Client: Which surface of the target, a transcriptional regulator, does this minibinder cover? The starting sequences are these.
Target: MKIQAQIEALIRSNFEPLYFEVLNESYMHNVPEGSESHFKVVLVTDKFEGKRSVARHQQVYGALSEVMDSIHALALHTYTPEEYEQAQSAPASPNCMGGSKHDQH
Starting binder: RKRSEQRVRLPDGSDFVEIYIEDPEDGRTFPAEIPPSADAMIIRDGNRKYLITILDVKDGFLNVVIEEL

Co-folded model of the target and the binder:
Amino acid sequence: MKIQAQIEALIRSNFEPLYFEVLNESYMHNVPEGSESHFKVVLVTDKFEGKRSVARHQQVYGALSEVMDSIHALALHTYTPEEYEQAQSAPASPNCMGGSKHDQH
Amino acid sequence: RKRSEQRVRLPDGSDFVEIYIEDPEDGRTFPAEIPPSADAMIIRDGNRKYLITILDVKDGFLNVVIEEL
């Protein structure tokens, strides 16, 4: 089974994602054609709610542990569904920063 | 405990920045290519694996925390 397919299966079973991507980026590195050494993962799941980024990254590592010895590098982009929606739809906003310092001068 | 921070200058026009990770046992370093847009990277060197967390990208610098997993 290709490494990419293993990663996708593990993500589906461990995170029940609303959305995810697994992209083989090995071609960007000096490696043989057809290599599966470098991956990018985008993962959107409710299971990240209430978790800080490091906790999310460690969960992904744990879930993918059986394939981690087969790859060199894994880039992670982790979101809750709310974070993902905001990241895709937010233009430059006046951003209140939790305070009311938005005086229109 | 085996946690370090680095601040690295971003090269012009590159999608990746090269950082050097130090092996905590013998002090060897090895290069890693980090996309500044990622939340984190997990990188393997032999039997060791590292979580590289991207804290921010400011003023032409990438700031990261490196932890052995």

Consultant: It covers a groove where helices meet the edge of a strand. The target's helices offer Met28, His57, Tyr61, Met68 and Asp69, its strand runs from Ala73 to Thr78, and His29, Ile71 and His72 sit in loops. The binder's fourth strand, Asp39 to Arg44, lies along that target strand, with backbone hydrogen bonds to His72, Leu74 and Leu76. Around it, binder Phe16 rests against Met28 and His29, Lys49 forms a salt bridge with Asp69, and Leu51 and Leu69 meet His57 and Tyr61. The structures are modelled, and every effect I describe is a model's score for the interface, with no experiment behind it.

Client: Take a mutant with two loop replacements, Phe16 to Ser and Ala38 to Leu. How does it compare with the starting design as the baseline?

Consultant: It is predicted to destabilize the complex, so the baseline stays. Phe16 covers target Met28 and His29, while Ser16 makes no lasting contact. Leu38 keeps Ala38's contact with His77 and adds Ala75, but binder Asp39 and Met41 lose their packing against Leu76 and Leu74. A likely reason is the loss of Phe16's greasy, aromatic surface, though the pair doesn't separate the two effects.

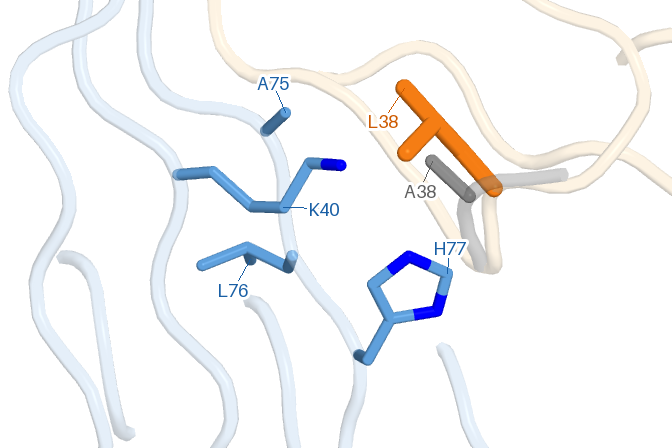
Close-up of Ala38 to Leu (old side chain gray, new one orange) near target Lys40, Ala75, Leu76 and His77 (blue). Dashes in these pictures mark polar contacts in a single prediction; the discussion ignores those that don't recur across predictions.

Client: What about Asp15 to Pro together with Pro35 to Ser, both in loops?

Consultant: This mutant is predicted to be beneficial, and it becomes the baseline. The contacts don't explain why. Position 15 has no lasting contact with the target before or after, and Pro35 only grazes Ala75, a touch that Ser35 gives up. Elsewhere, binder Ile43 now rests against Ala73. Neither replacement can be credited alone.

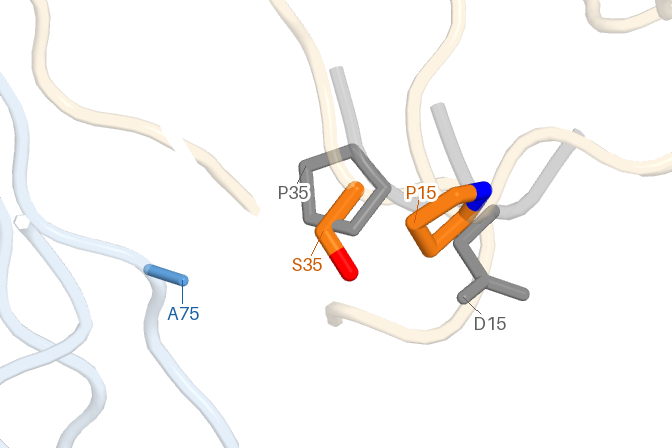
Close-up of Asp15 to Pro and Pro35 to Ser, with target Ala75.

Client: On that baseline, Ile43 becomes Leu on strand 4 and Leu51 becomes Ile on strand 5. Does swapping similar greasy side chains matter?

Consultant: Yes, the pair is predicted to be deleterious, and the baseline is unchanged. Leu43 still meets target Ala73, and Ile51 still meets His57. The recorded difference is nearby, where binder Arg44 stops packing against His72. Side-chain shape may matter here, since size and greasiness hardly change, but the contacts offer little proof.

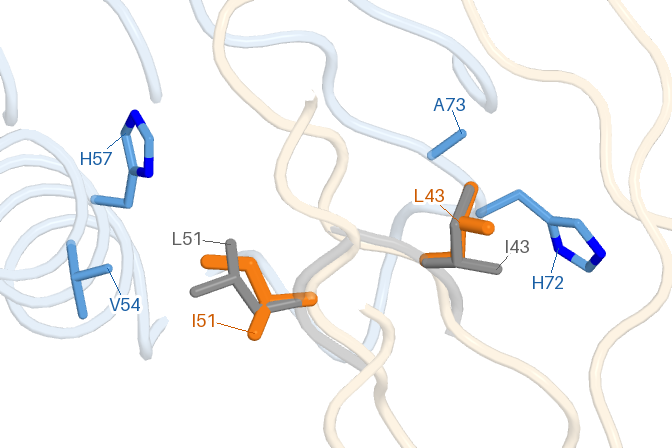
Close-up of Ile43 to Leu and Leu51 to Ile, with target Val54, His57, His72 and Ala73.

Client: Now a mutant with two new serines: Ala40 to Ser on strand 4 and Leu69 to Ser at the end of the chain.

Consultant: The model expects it to be harmful, so it isn't carried forward. Ser40 keeps Ala40's packing against His57 and the backbone pairing with Leu76, and even adds a hydrogen bond to His57. Ser69, however, loses Leu69's contact with Tyr61. Binder Asp39 and Ile42 also lose packing against the strand, at Leu76 and Leu74. Lost greasy contact probably outweighs the added hydrogen bond, though the two replacements came together.

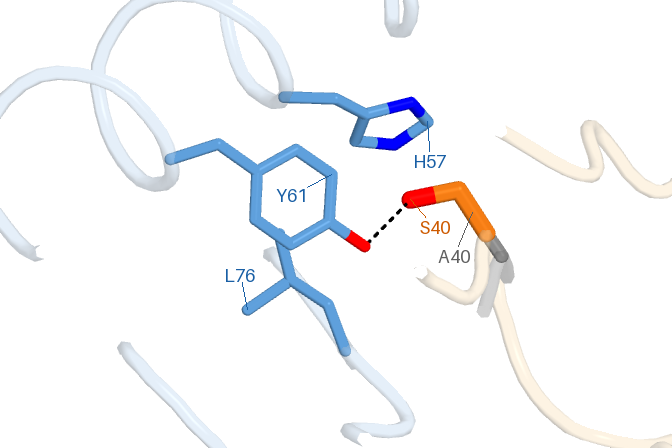
Close-up of Ala40 to Ser, with target His57, Tyr61 and Leu76.

Client: Met41 to Phe on strand 4, with Leu69 to Thr?

Consultant: That mutant, too, is predicted to destabilize the complex, and the baseline holds. Met41 lies across target Leu74 and Ala75, whereas Phe41 touches only Ala75. Thr69 keeps the contact with Tyr61, and binder Arg44 gains a hydrogen bond to the backbone of Asp69. The stiffer ring at 41 may fit this stretch less well than flexible Met, but Thr69 could also contribute.

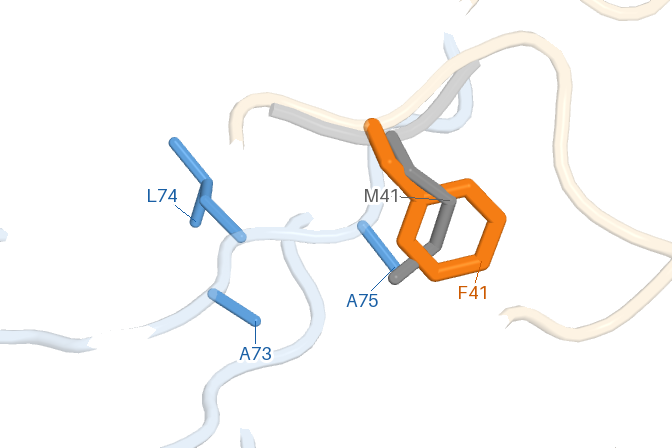
Close-up of Met41 to Phe, with target Ala73, Leu74 and Ala75.

Client: Two neighbours on strand 4 change next: Asp39 to Val and Ala40 to His.

Consultant: This one is predicted to be strongly deleterious and is dropped. The model no longer settles on a trustworthy placement of the binder, so the new contacts can't be read. In the baseline, Asp39 hydrogen-bonds to Thr78, through both its side chain and its backbone, and lies against His57, Leu76 and His77. Ala40 sits against His57. Val can't replace Asp's charge or hydrogen bonds, and His is much bulkier than Ala; either could be to blame.

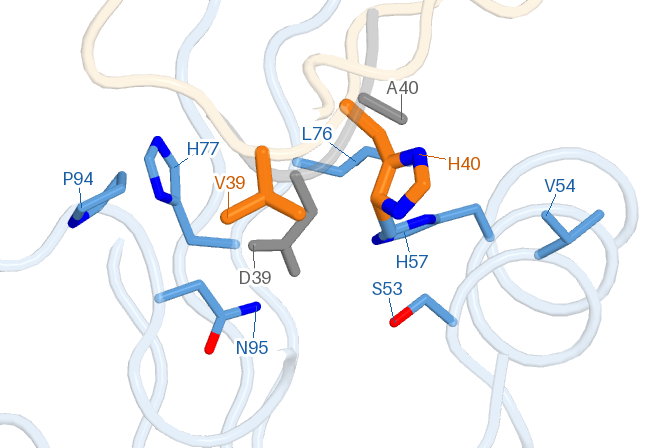
Close-up of Asp39 to Val and Ala40 to His, with target Ser53, Val54, His57, Leu76, His77, Pro94 and Asn95.

Client: And Ser37 to Tyr in the loop before that strand, with Ala40 to Gln?

Consultant: Again a large predicted loss of stability, and again no reliable placement of the binder, so the baseline remains. Before the change, Ser37 only skims target His77, while Ala40 rests on His57 and pairs through its backbone with Leu76. Both replacements are much larger than what they replace, so crowding is a reasonable guess, but the mutant can't say at which position.

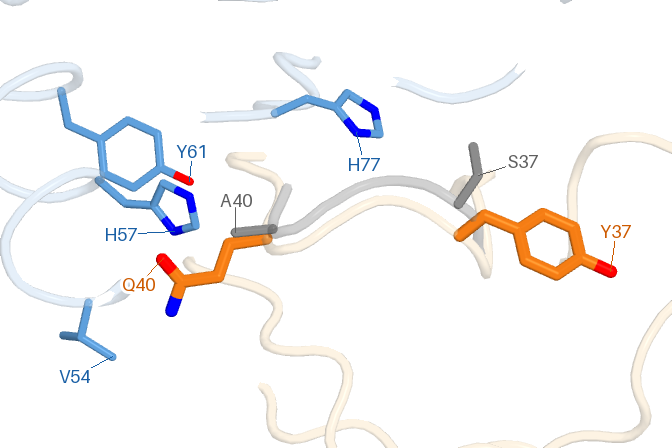
Close-up of Ser37 to Tyr and Ala40 to Gln, with target Val54, His57, Tyr61 and His77.

Client: Consider Glu33 to Pro on strand 3 and Ile52 to Val on strand 5.

Consultant: The pair is predicted to stabilize the complex, and it is the new baseline. Glu33 both hydrogen-bonds to target His29 and packs against it; Pro33 keeps only the packing. Position 52 has no lasting contact with the target either way. The gain therefore comes despite a lost hydrogen bond, and the contacts don't account for it.

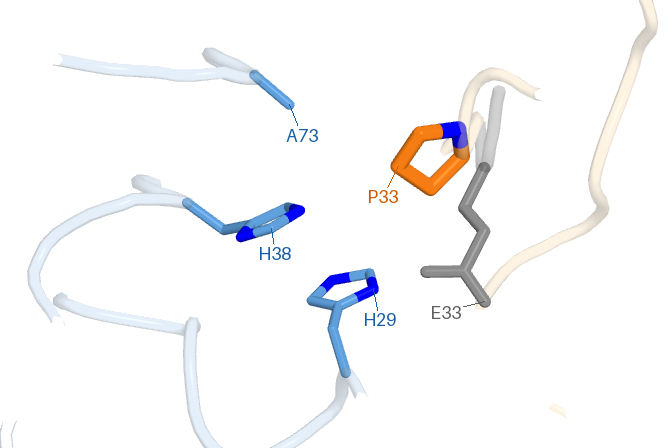
Close-up of Glu33 to Pro, with target His29, His38 and Ala73.

Client: With those in place, Val17 becomes Ala on strand 2 and Lys49 becomes His on strand 5. What follows?

Consultant: This is predicted to be helpful and becomes the baseline. Lys49 packs against Tyr61 and Met68 and forms a salt bridge with Asp69. His49 keeps that packing, adds packing against Asp69, and hydrogen-bonds to Tyr61, Asp69 and the backbone of Met68. Binder Arg44 gives up its own bond to that backbone. An aromatic ring that can also hydrogen-bond suits this mixed patch, a plausible reason for the gain. Position 17 makes no lasting contact, though its share isn't isolated.

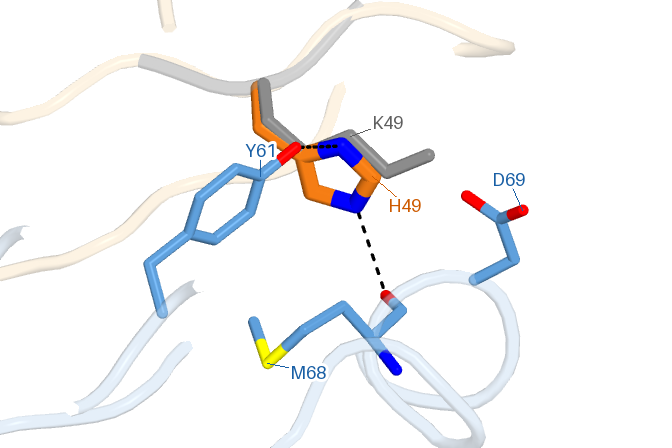
Close-up of Lys49 to His, with target Tyr61, Met68 and Asp69.

Client: Phe16 to Tyr in the loop, along with Asp39 to Ser on strand 4?

Consultant: The prediction is a less stable complex, so the baseline stands. Tyr16 keeps His29 but loses Met28. Ser39 retains only the backbone pairing with Leu76; Asp39's side-chain bonds to Thr78 and its packing against His57, Leu76 and His77 are gone. Nearby, His49 no longer packs against Asp69. The loss of Asp39's charged side chain is the likelier cause, but Tyr16 may add to it.

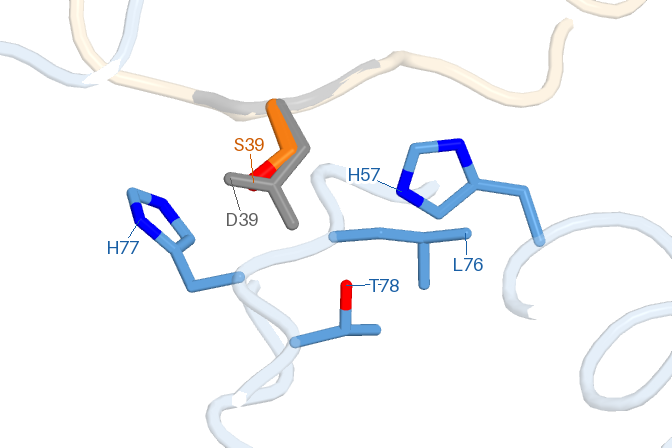
Close-up of Asp39 to Ser, with target His57, Leu76, His77 and Thr78.

Client: Two loop positions together: Asp12 to Lys and Ser37 to Glu.

Consultant: The model calls this mutant neutral, and the baseline is kept. Position 12 makes no lasting contact with the target as Asp or as Lys. At 37, Glu skims His77 just as Ser does. With so little contact at either place, a small effect is unsurprising, even with the changes in charge.

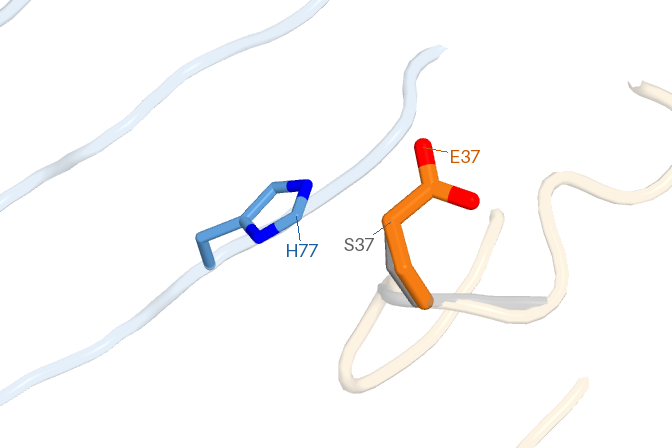
Close-up of Ser37 to Glu, with target His77.

Client: What if Arg44 on strand 4 is cut back to Ala while Leu51 on strand 5 grows to Phe?

Consultant: That is predicted to be harmful, so neither replacement is kept. Arg44 packs against Asp69 and His72, and its side chain hydrogen-bonds to His72 and to the backbone of Ile71. Ala44 keeps the backbone pairing with His72 and touches Met68, but those side-chain bonds are lost. Phe51 reaches further than Leu51, adding Gln58 and Tyr61 to His57. Binder His49 also loses its bond to Met68's backbone and its packing against Asp69. The extra aromatic contact apparently doesn't make up for the losses.

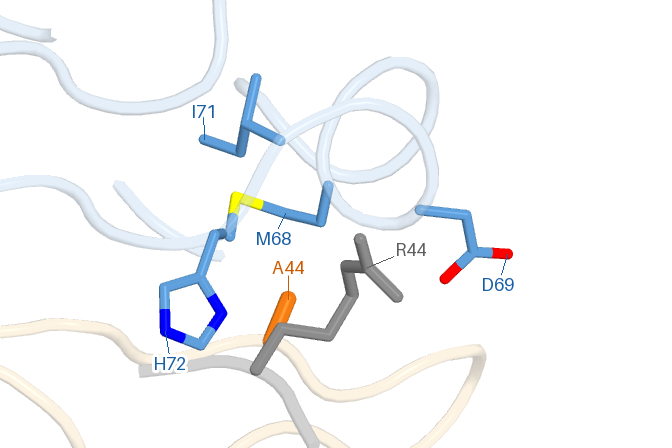
Close-up of Arg44 to Ala, with target Met68, Asp69, Ile71 and His72.

Client: Arg44 to Phe instead, with Leu69 to Phe?

Consultant: Here the predicted destabilization is large, and the baseline is untouched. Phe44 gains packing against Tyr61, Met68 and Ile71 and keeps His72, but it gives up Arg44's side-chain hydrogen bonds and its contact with Asp69. His49 loses its hydrogen bonds to Asp69 and Met68's backbone, and Ile42 its packing against Met68. Phe69 still meets Tyr61. A purely greasy ring can't replace Arg's polar contacts, which may be part of the cost.

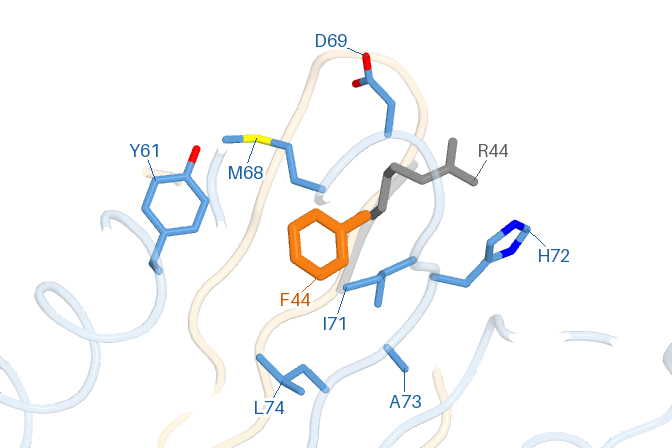
Close-up of Arg44 to Phe, with target Tyr61, Met68, Asp69, Ile71, His72, Ala73 and Leu74.

Client: Pro15 to Ser in the loop, and Ala40 to Met on strand 4?

Consultant: Strongly deleterious, by the model's estimate, so the baseline stays. Pro15, which rests against Met28 in the current baseline, gives way to a Ser that merely brushes it. Met40 keeps Ala40's listed contacts with His57 and Leu76, yet binder Leu51 loses its hold on His57. The longer Met side chain may be crowding that spot, though Ser15 could share the blame.

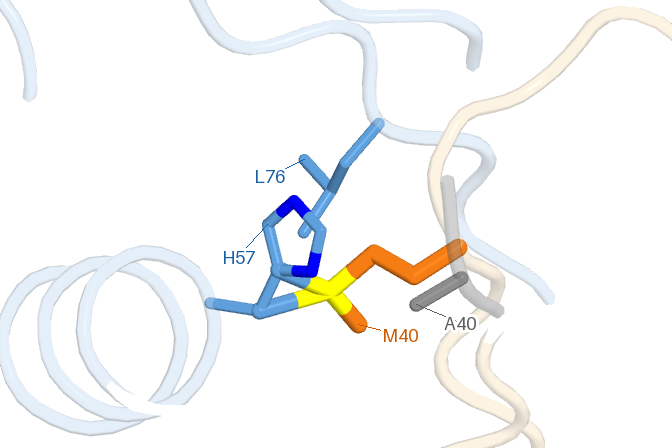
Close-up of Ala40 to Met, with target His57 and Leu76.

Client: How does Asp39 to Glu fare with Arg44 to Trp, both on strand 4?

Consultant: It is predicted to be harmless, but no improvement, so the baseline doesn't move. Glu39 keeps the hydrogen bonds to Thr78 and adds one to His57, while giving up packing against Leu76. Trp44 hydrogen-bonds to Asp69's backbone and packs against Asp69, Ile71 and His72. In exchange, Ala38 loses His77 and His49 its hydrogen bond to Asp69. Keeping a negative charge at 39 probably helps, and gains and losses seem to balance.

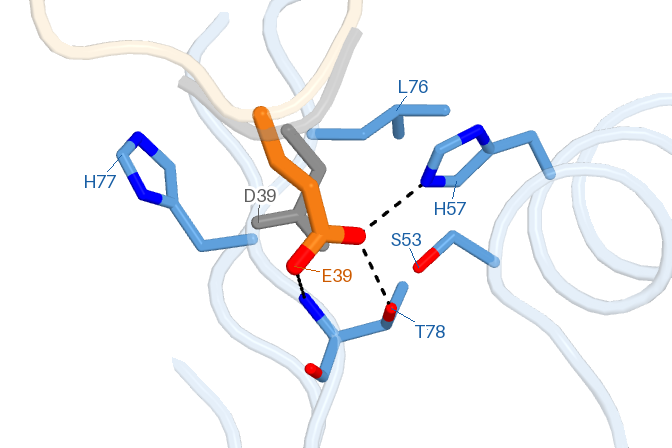
Close-up of Asp39 to Glu, with target Ser53, His57, Leu76, His77 and Thr78.

Client: Ala38 to Arg in the loop, plus Arg44 to Gln?

Consultant: A large loss of stability is predicted, and the baseline stands. Arg38 looks good on paper, with a salt bridge to target Glu25 and packing against Ala75 and His77. Gln44 still packs against Asp69 and His72 and bonds to Asp69's backbone, but loses Arg44's side-chain bonds to Ile71's backbone and His72. Binder Pro33 leaves His29, and Asp39 leaves His57 and Leu76. The new salt bridge evidently doesn't compensate; which replacement does the damage is unresolved.

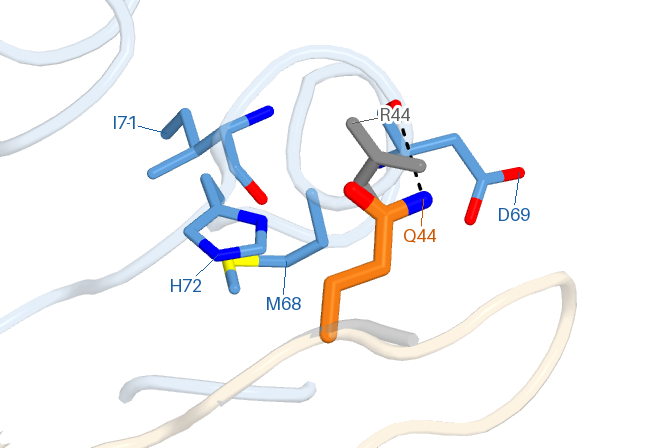
Close-up of Arg44 to Gln, with target Met68, Asp69, Ile71 and His72.

Client: Asp39 to Glu can also be paired with Gln6 to Val on strand 1. What is the effect there?

Consultant: Neutral, according to the model, and the baseline is retained. Position 6 has no lasting contact before or after. Glu39 again keeps the bonds to Thr78 and gains one to His57, but loses packing against His57 and Leu76. Ala38 loses His77, and His49 its packing against Asp69. The shared acid group offers a simple reason why Glu is tolerated.

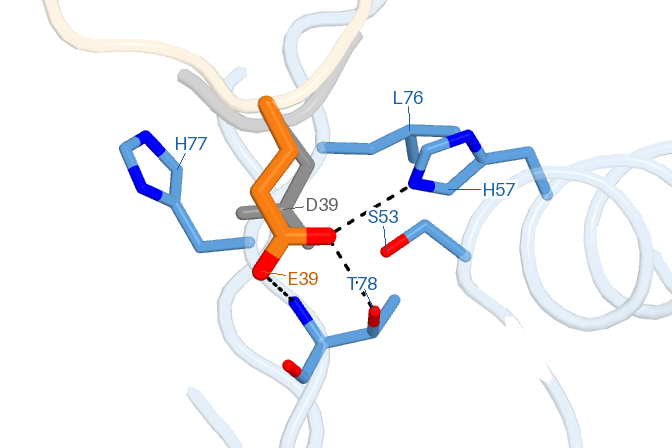
Close-up of Asp39 to Glu, in the mutant with Gln6 to Val, with target Ser53, His57, Leu76, His77 and Thr78.

Client: And Leu51 to Arg with Thr53 to Ile, both on strand 5?

Consultant: This mutant is predicted to be deleterious and isn't adopted. Arg51 holds on to His57 and adds Val54, while Ile53 loses the faint touch Thr53 has with Val54. His49 also stops packing against Asp69. Placing a charge where a greasy side chain sat may carry a cost, but the contacts alone don't settle it.

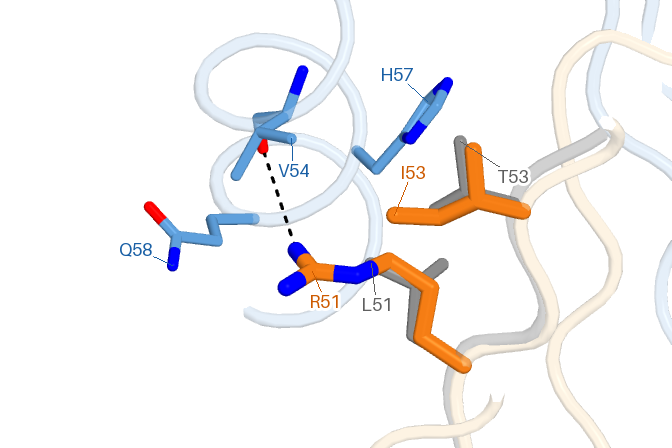
Close-up of Leu51 to Arg and Thr53 to Ile, with target Val54, His57 and Gln58.

Client: Which design is best overall, then?

Consultant: The baseline carrying Asp15 to Pro, Val17 to Ala, Glu33 to Pro, Pro35 to Ser, Lys49 to His and Ile52 to Val. It is predicted to be far more stable in complex than the starting design.
Best design: RKRSEQRVRLPDGSPFAEIYIEDPEDGRTFPAPISPSADAMIIRDGNRHYLVTILDVKDGFLNVVIEEL

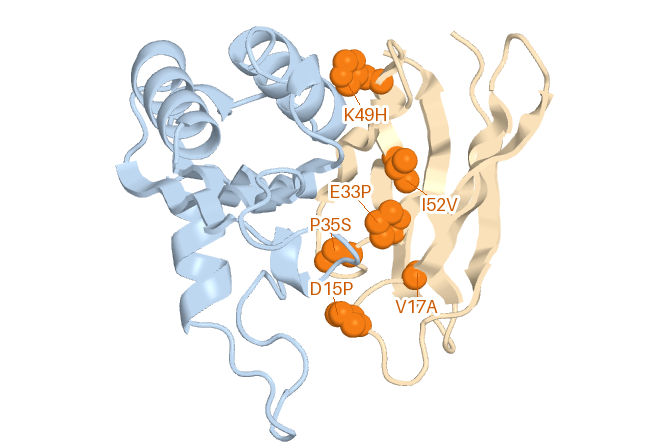
The whole final complex, target pale blue and binder pale orange, with side chains that differ from the start as orange spheres.

Client: What does this target want from a binder?

Consultant: The predictions favor a strand laid along target residues His72 to Thr78, with side chains chosen position by position. At 39 they favor an acid: Asp or Glu holds Thr78, while the mutants with Ser or Val fare worse. At 40 they favor small Ala beside His57; Ser comes with a loss, and His, Gln and Met with large ones. At 44, Arg suits the polar surroundings of Asp69, Ile71's backbone and His72. Trp is tolerated alongside Glu39, but mutants with Ala, Phe or Gln lose.

His at 49 is the best-explained gain, meeting Tyr61, Met68 and Asp69 together. Greasy side chains serve at 16 against Met28 and His29, at 41 against Leu74 and Ala75, at 43 against Ala73, at 51 against His57 and at 69 against Tyr61. Every replacement tried at those positions belongs to a losing mutant.

What to avoid is bulk at 40, loss of the acid at 39, and trading Arg44's polar contacts for grease. An added contact is no guarantee either: Leu38, Arg38 and Phe51 all gain some in mutants predicted to be worse. Since the replacements came in pairs, these preferences are firmest where several mutants agree, as at 39 and 40, and looser elsewhere.